# Side-chain fit at the surface of a Leuconostoc PemK/MazF toxin

The site considered here, on a type II toxin-antitoxin system PemK/MazF family toxin from Leuconostoc, posed a problem of mixed chemistry. Hydrophobic side chains from a helix and neighbouring strands lay among charged groups, so a partner had to cover the former without burying the latter unpaired. The binder was a helical miniprotein of 87 residues. All structures and binding outcomes were computational estimates, not measurements.

Target sequence: MRDEQVPEMKIYTVDIPYEDIPGSKYRPALVIGMRNGYINVLKITKEHDEKSKAIQDIYYKIEEWQEAGLKVQSYVDCHRTYNVSQDYILRNQPKGELTSKDKTKLFAFVHKLLKAGKIK

Starting binder: QERRYSFEDALIQFRDDELYDLFTAFFQEFAREVRRRRISRRDLRRFARRFLRRSFRRYRRENGGIPYNEEILQIFIQLFLILIRDQ

Co-folded model of the target and the binder:
């Protein structure tokens, strides 16, 4: 996949490994770029209220989640990126894309977290 | 081929507060102008480039220096196009 074909801000259902235990789970993920031949994504989750305050503070609340193709109130987990194969993205259809409003707000949200040292 | 800059690339560059503030101000004006002039999707990249060259020139004149080179210009253009697009 060439850089100009990268589906930035589109949402795919992808297999994301658990952070603390073995295994993985299919979940929505937001494409934010490509590096070293892999598509870079942020995971999307509905599990906000049961997380610690520190974790909740790094979740971006999607405002127009229905327009983006999501079925429930969902959040972008901004604390780390995951790699997805290009072949997987090419063989699958996106479930949606963030709206312009949410793209702009997500950009500002991540910038704020980077400046505060809350993510890398 | 010309390098395309991603949303992630923009986030790395915009850890610089001056560049971030400049981008947000320019994007707000850009978005208004795109709507007002009804700039077509086909013409958006060319319009963004012209808009940004003019905006940086004005900024340099008013502030005596600029955080500007061709790479910064390309990153601003790409992020404008990513953010303005509706789906």
């Amino acid at each position: 996949m060439r850089d100009e074909q990268v589906p930035e801000m589109k949402i795919y259902t992808v297999d994301i490994p658990y952070e603390d235990i073995p295994g993985s789970k299919y979940r929505p993920a937001l494409v934010i770029g490509m590096r070293n031949g892999y598509i870079n994504v942020l995971k999307i989750t509905k599990e906000h209220d049961e997380k610690s305050k520190a974790i909740q503070d790094i979740y971006y609340k999607i405002e127009e989640w229905q327009e983006a193709g999501l079925k429930v109130q969902s959040y972008v987990d901004c604390h780390r990126t995951y790699n997805v194969s290009q072949d997987y993205i090419l063989r699958n259809q996106p479930k949606g894309e963030l709206t312009s409003k949410d793209k702009t707000k997500l950009f500002a949200f991540v910038h704020k977290l980077l400046k505060a040292g809350k993510i890398k | 081929q010309e390098r395309r800059y991603s949303f992630e690339d923009a986030l790395i560059q915009f850890r610089d507060d001056e560049l971030y503030d400049l981008f947000t101000a320019f994007f707000q004006e850009f978005a208004r102008e795109v709507r007002r002039r009804r700039i077509s999707r086909r013409d958006l990249r060319r319009f963004a480039r012209r808009f940004l060259r003019r905006s940086f020139r004005r900024y340099r004149r008013e502030n005596g220096g600029i955080p500007y080179n061709e790479e910064i210009l390309q990153i601003f253009i790409q992020l404008f196009l990513i953010l303005i697009r509706d789906q």

Each mutant was made from, and compared with, the parent sequence, meaning the best design up to that point.

## Helix 1 and its neighbours

F14L altered a helix 1 residue that packed against target F107 and made a backbone hydrogen bond to H111. The mutant was predicted to bind far better and became the parent sequence. Leucine kept the F107 contact but lost the bond, while binder D17 gained a hydrogen bond to target H111 and binder F7 reached target L106. The smaller side chain may have let its neighbours settle closer.

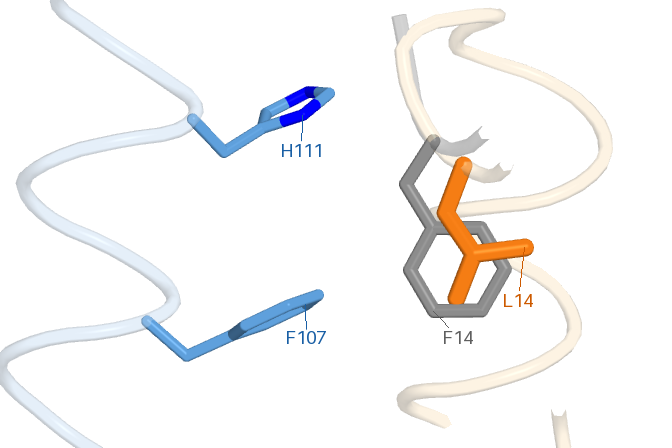
F14L beside target F107 and H111, with the old side chain gray, the new one orange and target residues blue. The close-ups each come from a single predicted structure, whose polar contacts are dashed; the text counts only contacts that most of the models share.

R4Y was next paired with F7W. R4, in the N-terminal loop, lay against target D3 and E4, and F7, in helix 1, against target M9, I32, L106 and F107. The pair was predicted to weaken binding greatly. Y4 hydrogen-bonded to target E8 and W7 reached target V110, but binder E8 lost its backbone bond to target I32. The larger indole may have displaced the helix, although either change could have been responsible.

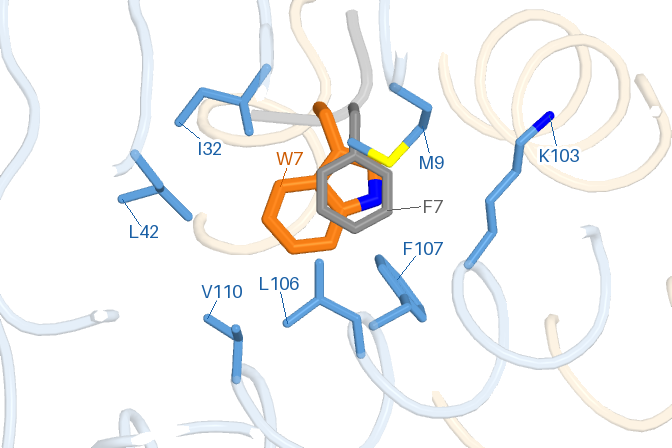
F7W among target M9, I32, L106, F107 and V110.

L11Q and L79T replaced leucines in helices 1 and 4 that both touched target F107, with L11 also meeting V110. Affinity was expected to fall sharply, and no reliable binding arrangement emerged. Polar side chains probably made poor partners for this hydrophobic surface.

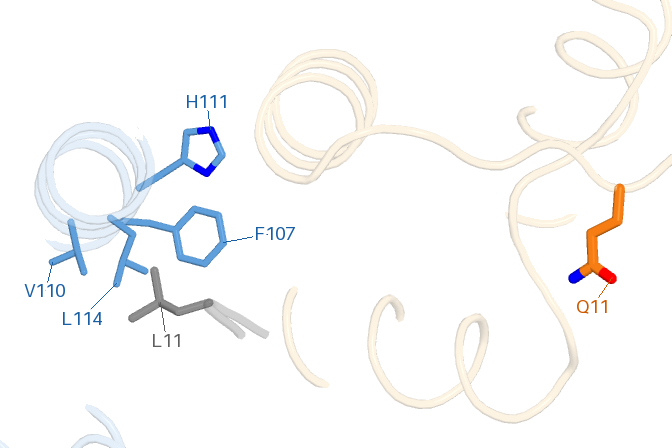
L11Q overlaid on the parent's pose, near target F107, V110, H111 and L114.

Another mutant combined F7W, at the same hydrophobic cluster, with I82V in helix 4, where isoleucine packed on target E8 and made a backbone bond to K103. It was predicted to bind far worse and could not be placed with confidence. Enlarging one side chain while shortening the other may have spoiled the fit.

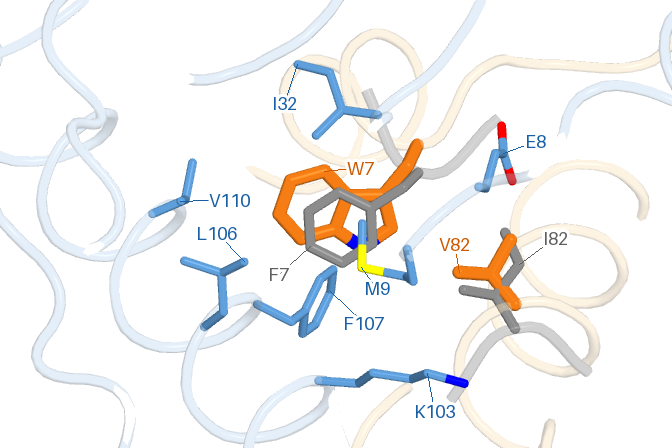
F7W and I82V with target E8, M9, I32, K103 and F107.

## The flanking contacts of helices 1, 2 and 4

I12A shortened a helix 1 residue with no stable target contact, and D17E lengthened a helix 2 residue that bonded to target H111 and formed a salt bridge with K115. Together they were predicted to diminish binding severely, leaving the docking uncertain. Glutamate preserved the charge, so altered reach or lost support within the binder was a plausible cause.

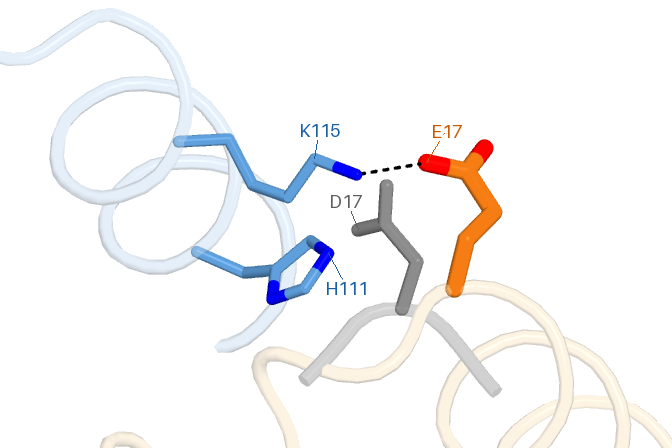
D17E near target H111 and K115.

R15L and I84F changed peripheral residues: R15 in helix 1 grazed target H111, L114 and K120, and I84 in helix 4 grazed S100. Much weaker binding was predicted. L15 packed on target L114 and K115, and F84 made a backbone bond to S100, but binder D17 lost its H111 bond and its packing on K115. The new contacts apparently failed to compensate.

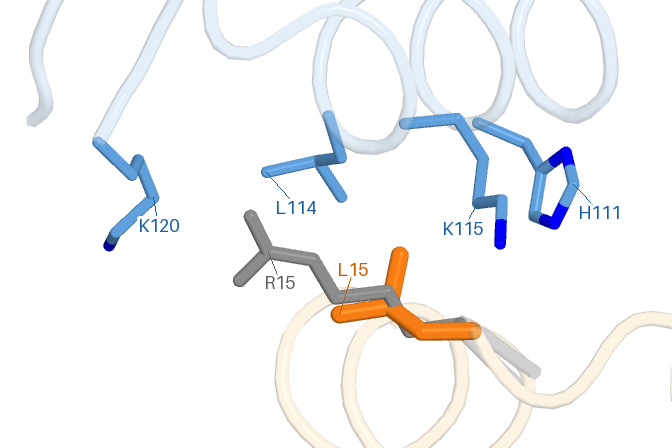
R15L beside target H111, L114, K115 and K120.

In helix 4, L83M was combined with I84Y. L83 packed on target K103 and made a backbone bond to S100, which I84 only brushed. These changes were expected to reduce affinity. Methionine packed on target T104 and F107 instead, and tyrosine remained marginal. Binder R85 and D86 lost bonds to target K103 and S100, respectively, suggesting a disturbed C-terminal loop.

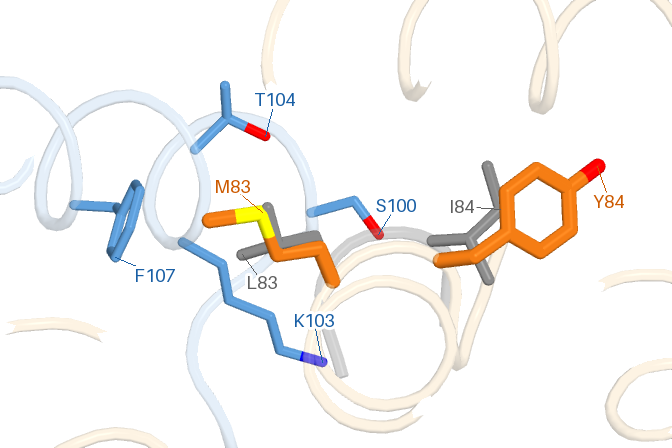
L83M and I84Y near target S100, K103, T104 and F107.

## The N-terminal loop and the second helix

R4Y, at the contact with target D3 and E4, was then paired with Y20F, whose helix 2 ring lay on target F107, A108 and H111. This mutant was predicted to bind better and became the parent sequence. Y4 packed on target D3 and V6 and hydrogen-bonded to E8, while F20 kept the same partners without a hydroxyl. Either change could have helped, and the result cast suspicion on F7W in the earlier pairing.

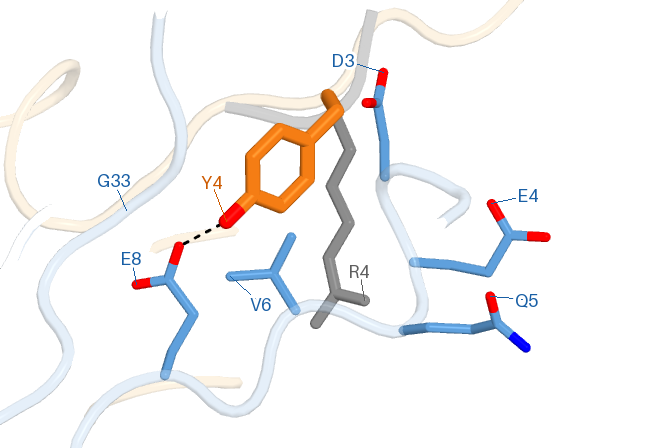
R4Y with target D3, E4, V6 and E8.

S6Q extended a loop residue that skimmed target E8, I32 and G33, and was accompanied by D17E at the contact with target H111 and K115. The prediction was for far weaker binding. Q6 packed on target G33 and M34 and bonded to the M34 backbone. E17 kept the salt bridge but lost the H111 bond, hinting that aspartate's length suited this position, although D17E was never tested alone.

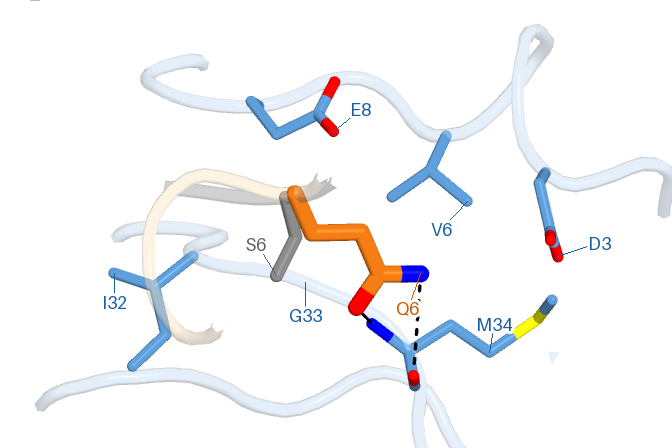
S6Q near target E8, I32, G33 and M34.

R15I and F23W followed. R15 now packed on target L114 and made a backbone bond to H111, while F23 in helix 2 only skirted F107. A large loss of affinity was expected. I15 added packing on target K115 and W23 on F107, yet binder D17 again lost its H111 bond. The added hydrophobic packing may have come at the expense of neighbouring contacts.

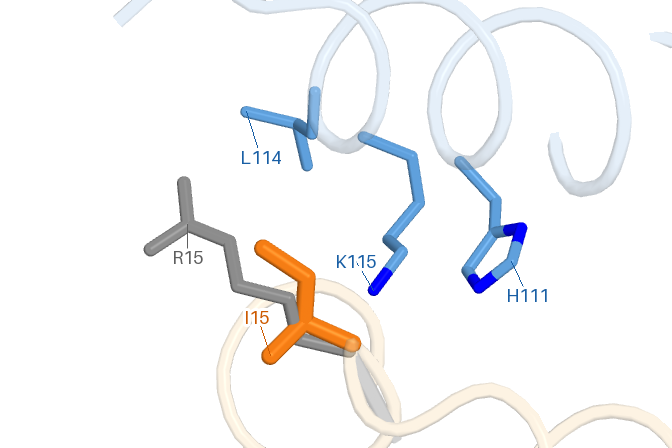
R15I beside target H111, L114 and K115.

## Helix 4 and the margins of the hydrophobic patch

L79Y put an aromatic ring where leucine packed on target F107. Predicted binding was essentially unchanged, and the parent sequence was retained. Tyrosine kept that contact and bonded to target E8, but binder E8 lost its packing and backbone bond with target I32. The gains and losses seemed to cancel.

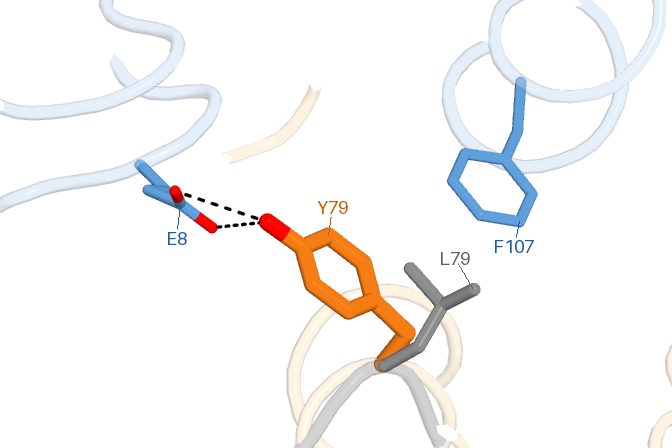
L79Y with target E8 and F107.

Y4W and L11H altered the tyrosine that bonded to target E8 and the leucine on target F107 and V110. The mutant was predicted to bind worse. It adopted a different pose in which neither new residue held a lasting contact, plausibly because the phenolic hydroxyl was gone and histidine was too polar for the patch.

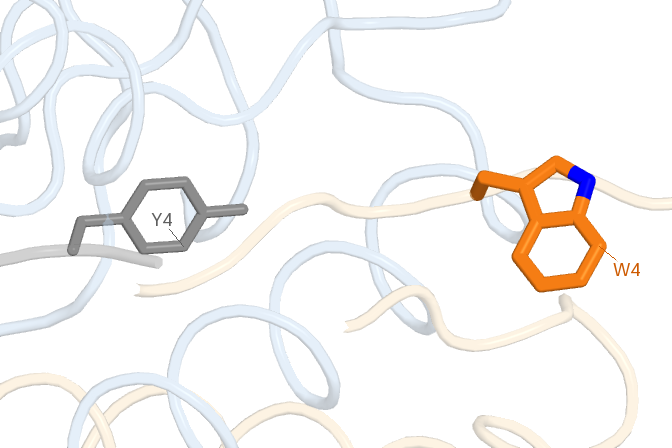
Y4W with the parent overlaid on the mutant's pose, and no target residue near enough to draw.

F27Y changed a helix 2 residue at the fringe of target T104, and R85S changed the C-terminal loop. R85 formed a salt bridge with target E97 and bonded to the E8 backbone, but its charge lay close to that of K103, to which it also made a backbone bond. The pair was predicted to boost binding and was carried forward. Y27 packed on target T104, S85 added a hydrogen bond to K103, and binder E8 gained one to target N40. Relief of charge repulsion may have outweighed the lost salt bridge, though the changes were not separated.

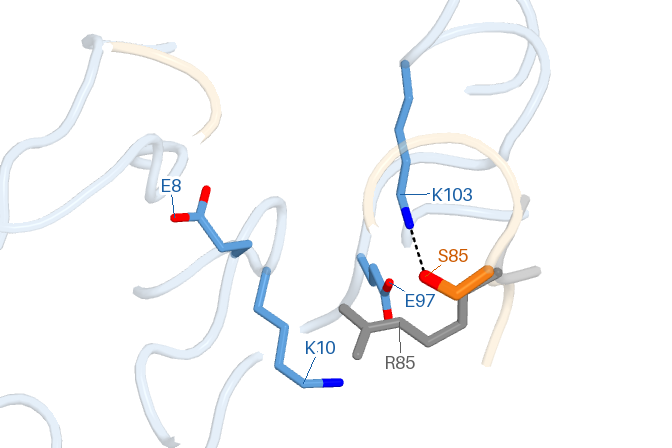
R85S near target E8, K10, E97 and K103.

L81I exchanged isomers at a helix 4 position with no persistent target contact. It was expected to leave affinity about the same and was not kept. Isoleucine likewise stayed off the interface, although the new bonds to target N40 and K103 disappeared.

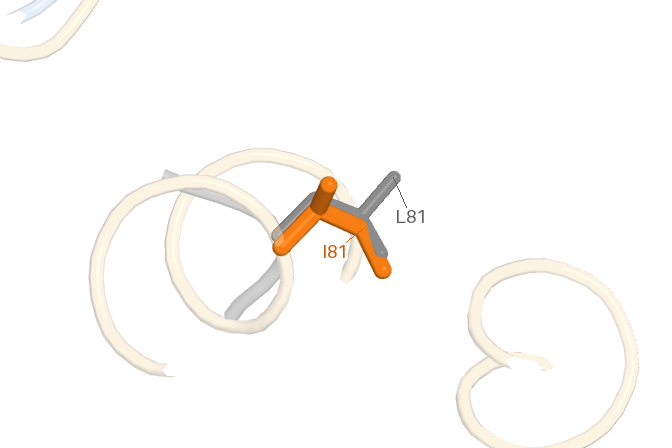
L81I, with no target residue near enough to draw.

F80R and I82V also lay in helix 4, where F80 had no regular target partner and I82 packed on target E8 and M9. They were predicted to weaken binding drastically, and no dependable pose was found. Arginine may have disrupted the binder's own packing, or valine may have been too short.

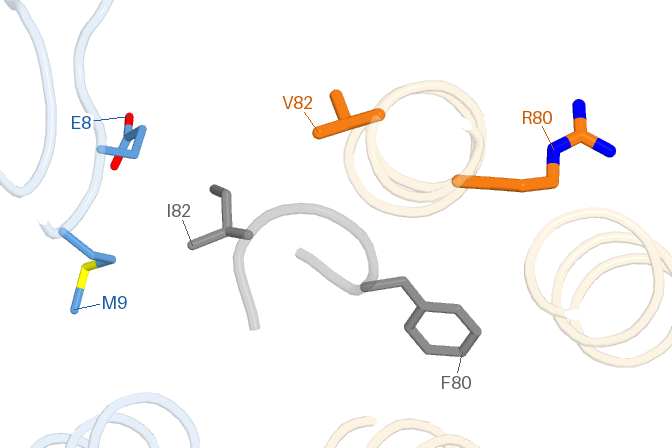
I82V and F80R overlaid on the parent's pose, with target E8 and M9.

## The contact with the target strands

F7W was also made alone, replacing the ring that lay among target M9, I32, L106 and F107. By itself it was predicted to diminish binding greatly. Tryptophan kept those partners and added V110, but binder E8 lost its hold on target I32 and N40. L79Y had shed the I32 contacts without penalty, so that loss was an incomplete explanation; the indole was probably too large for the site.

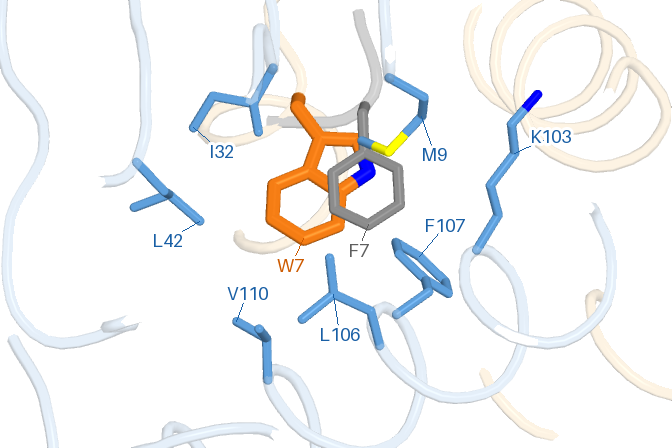
F7W among target M9, I32, L106, F107 and V110.

## What the target surface favored

The best design carried R4Y, F14L, Y20F, F27Y and R85S. It had a confidently modelled interface and was predicted to bind far better than the starting binder.

Final binder: QERYYSFEDALIQLRDDELFDLFTAFYQEFAREVRRRRISRRDLRRFARRFLRRSFRRYRRENGGIPYNEEILQIFIQLFLILISDQ

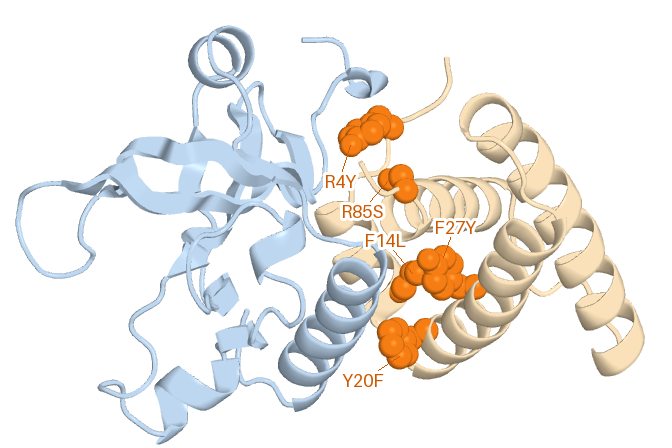
The final complex, with the target pale blue, the binder pale orange and side chains differing from the start as orange spheres.

The predictions favored a closely fitted hydrophobic surface around target F107, supplied by binder F7, A10, L11, L14, F20 and L79. Single changes gave the firmest evidence: leucine over phenylalanine at position 14, phenylalanine over tryptophan at 7, and tolerance of tyrosine at 79.

Around that core, paired changes supported tyrosine at 4 for target E8, tyrosine at 27 for target T104, a short acid at 17 for target H111 and K115, and a small neutral residue at 85 beside target K103. Binder E8 paired with target R35, while I82 and L83 held helix 4 against the target.

Tryptophan at 7 was the clearest thing to avoid. Less certainly, the predictions disfavored polar residues at 11, glutamate at 17, valine at 82 and hydrophobic replacements for R15. Added contacts often accompanied weaker predicted binding, so the better guide was how well a side chain fitted without disturbing its neighbours.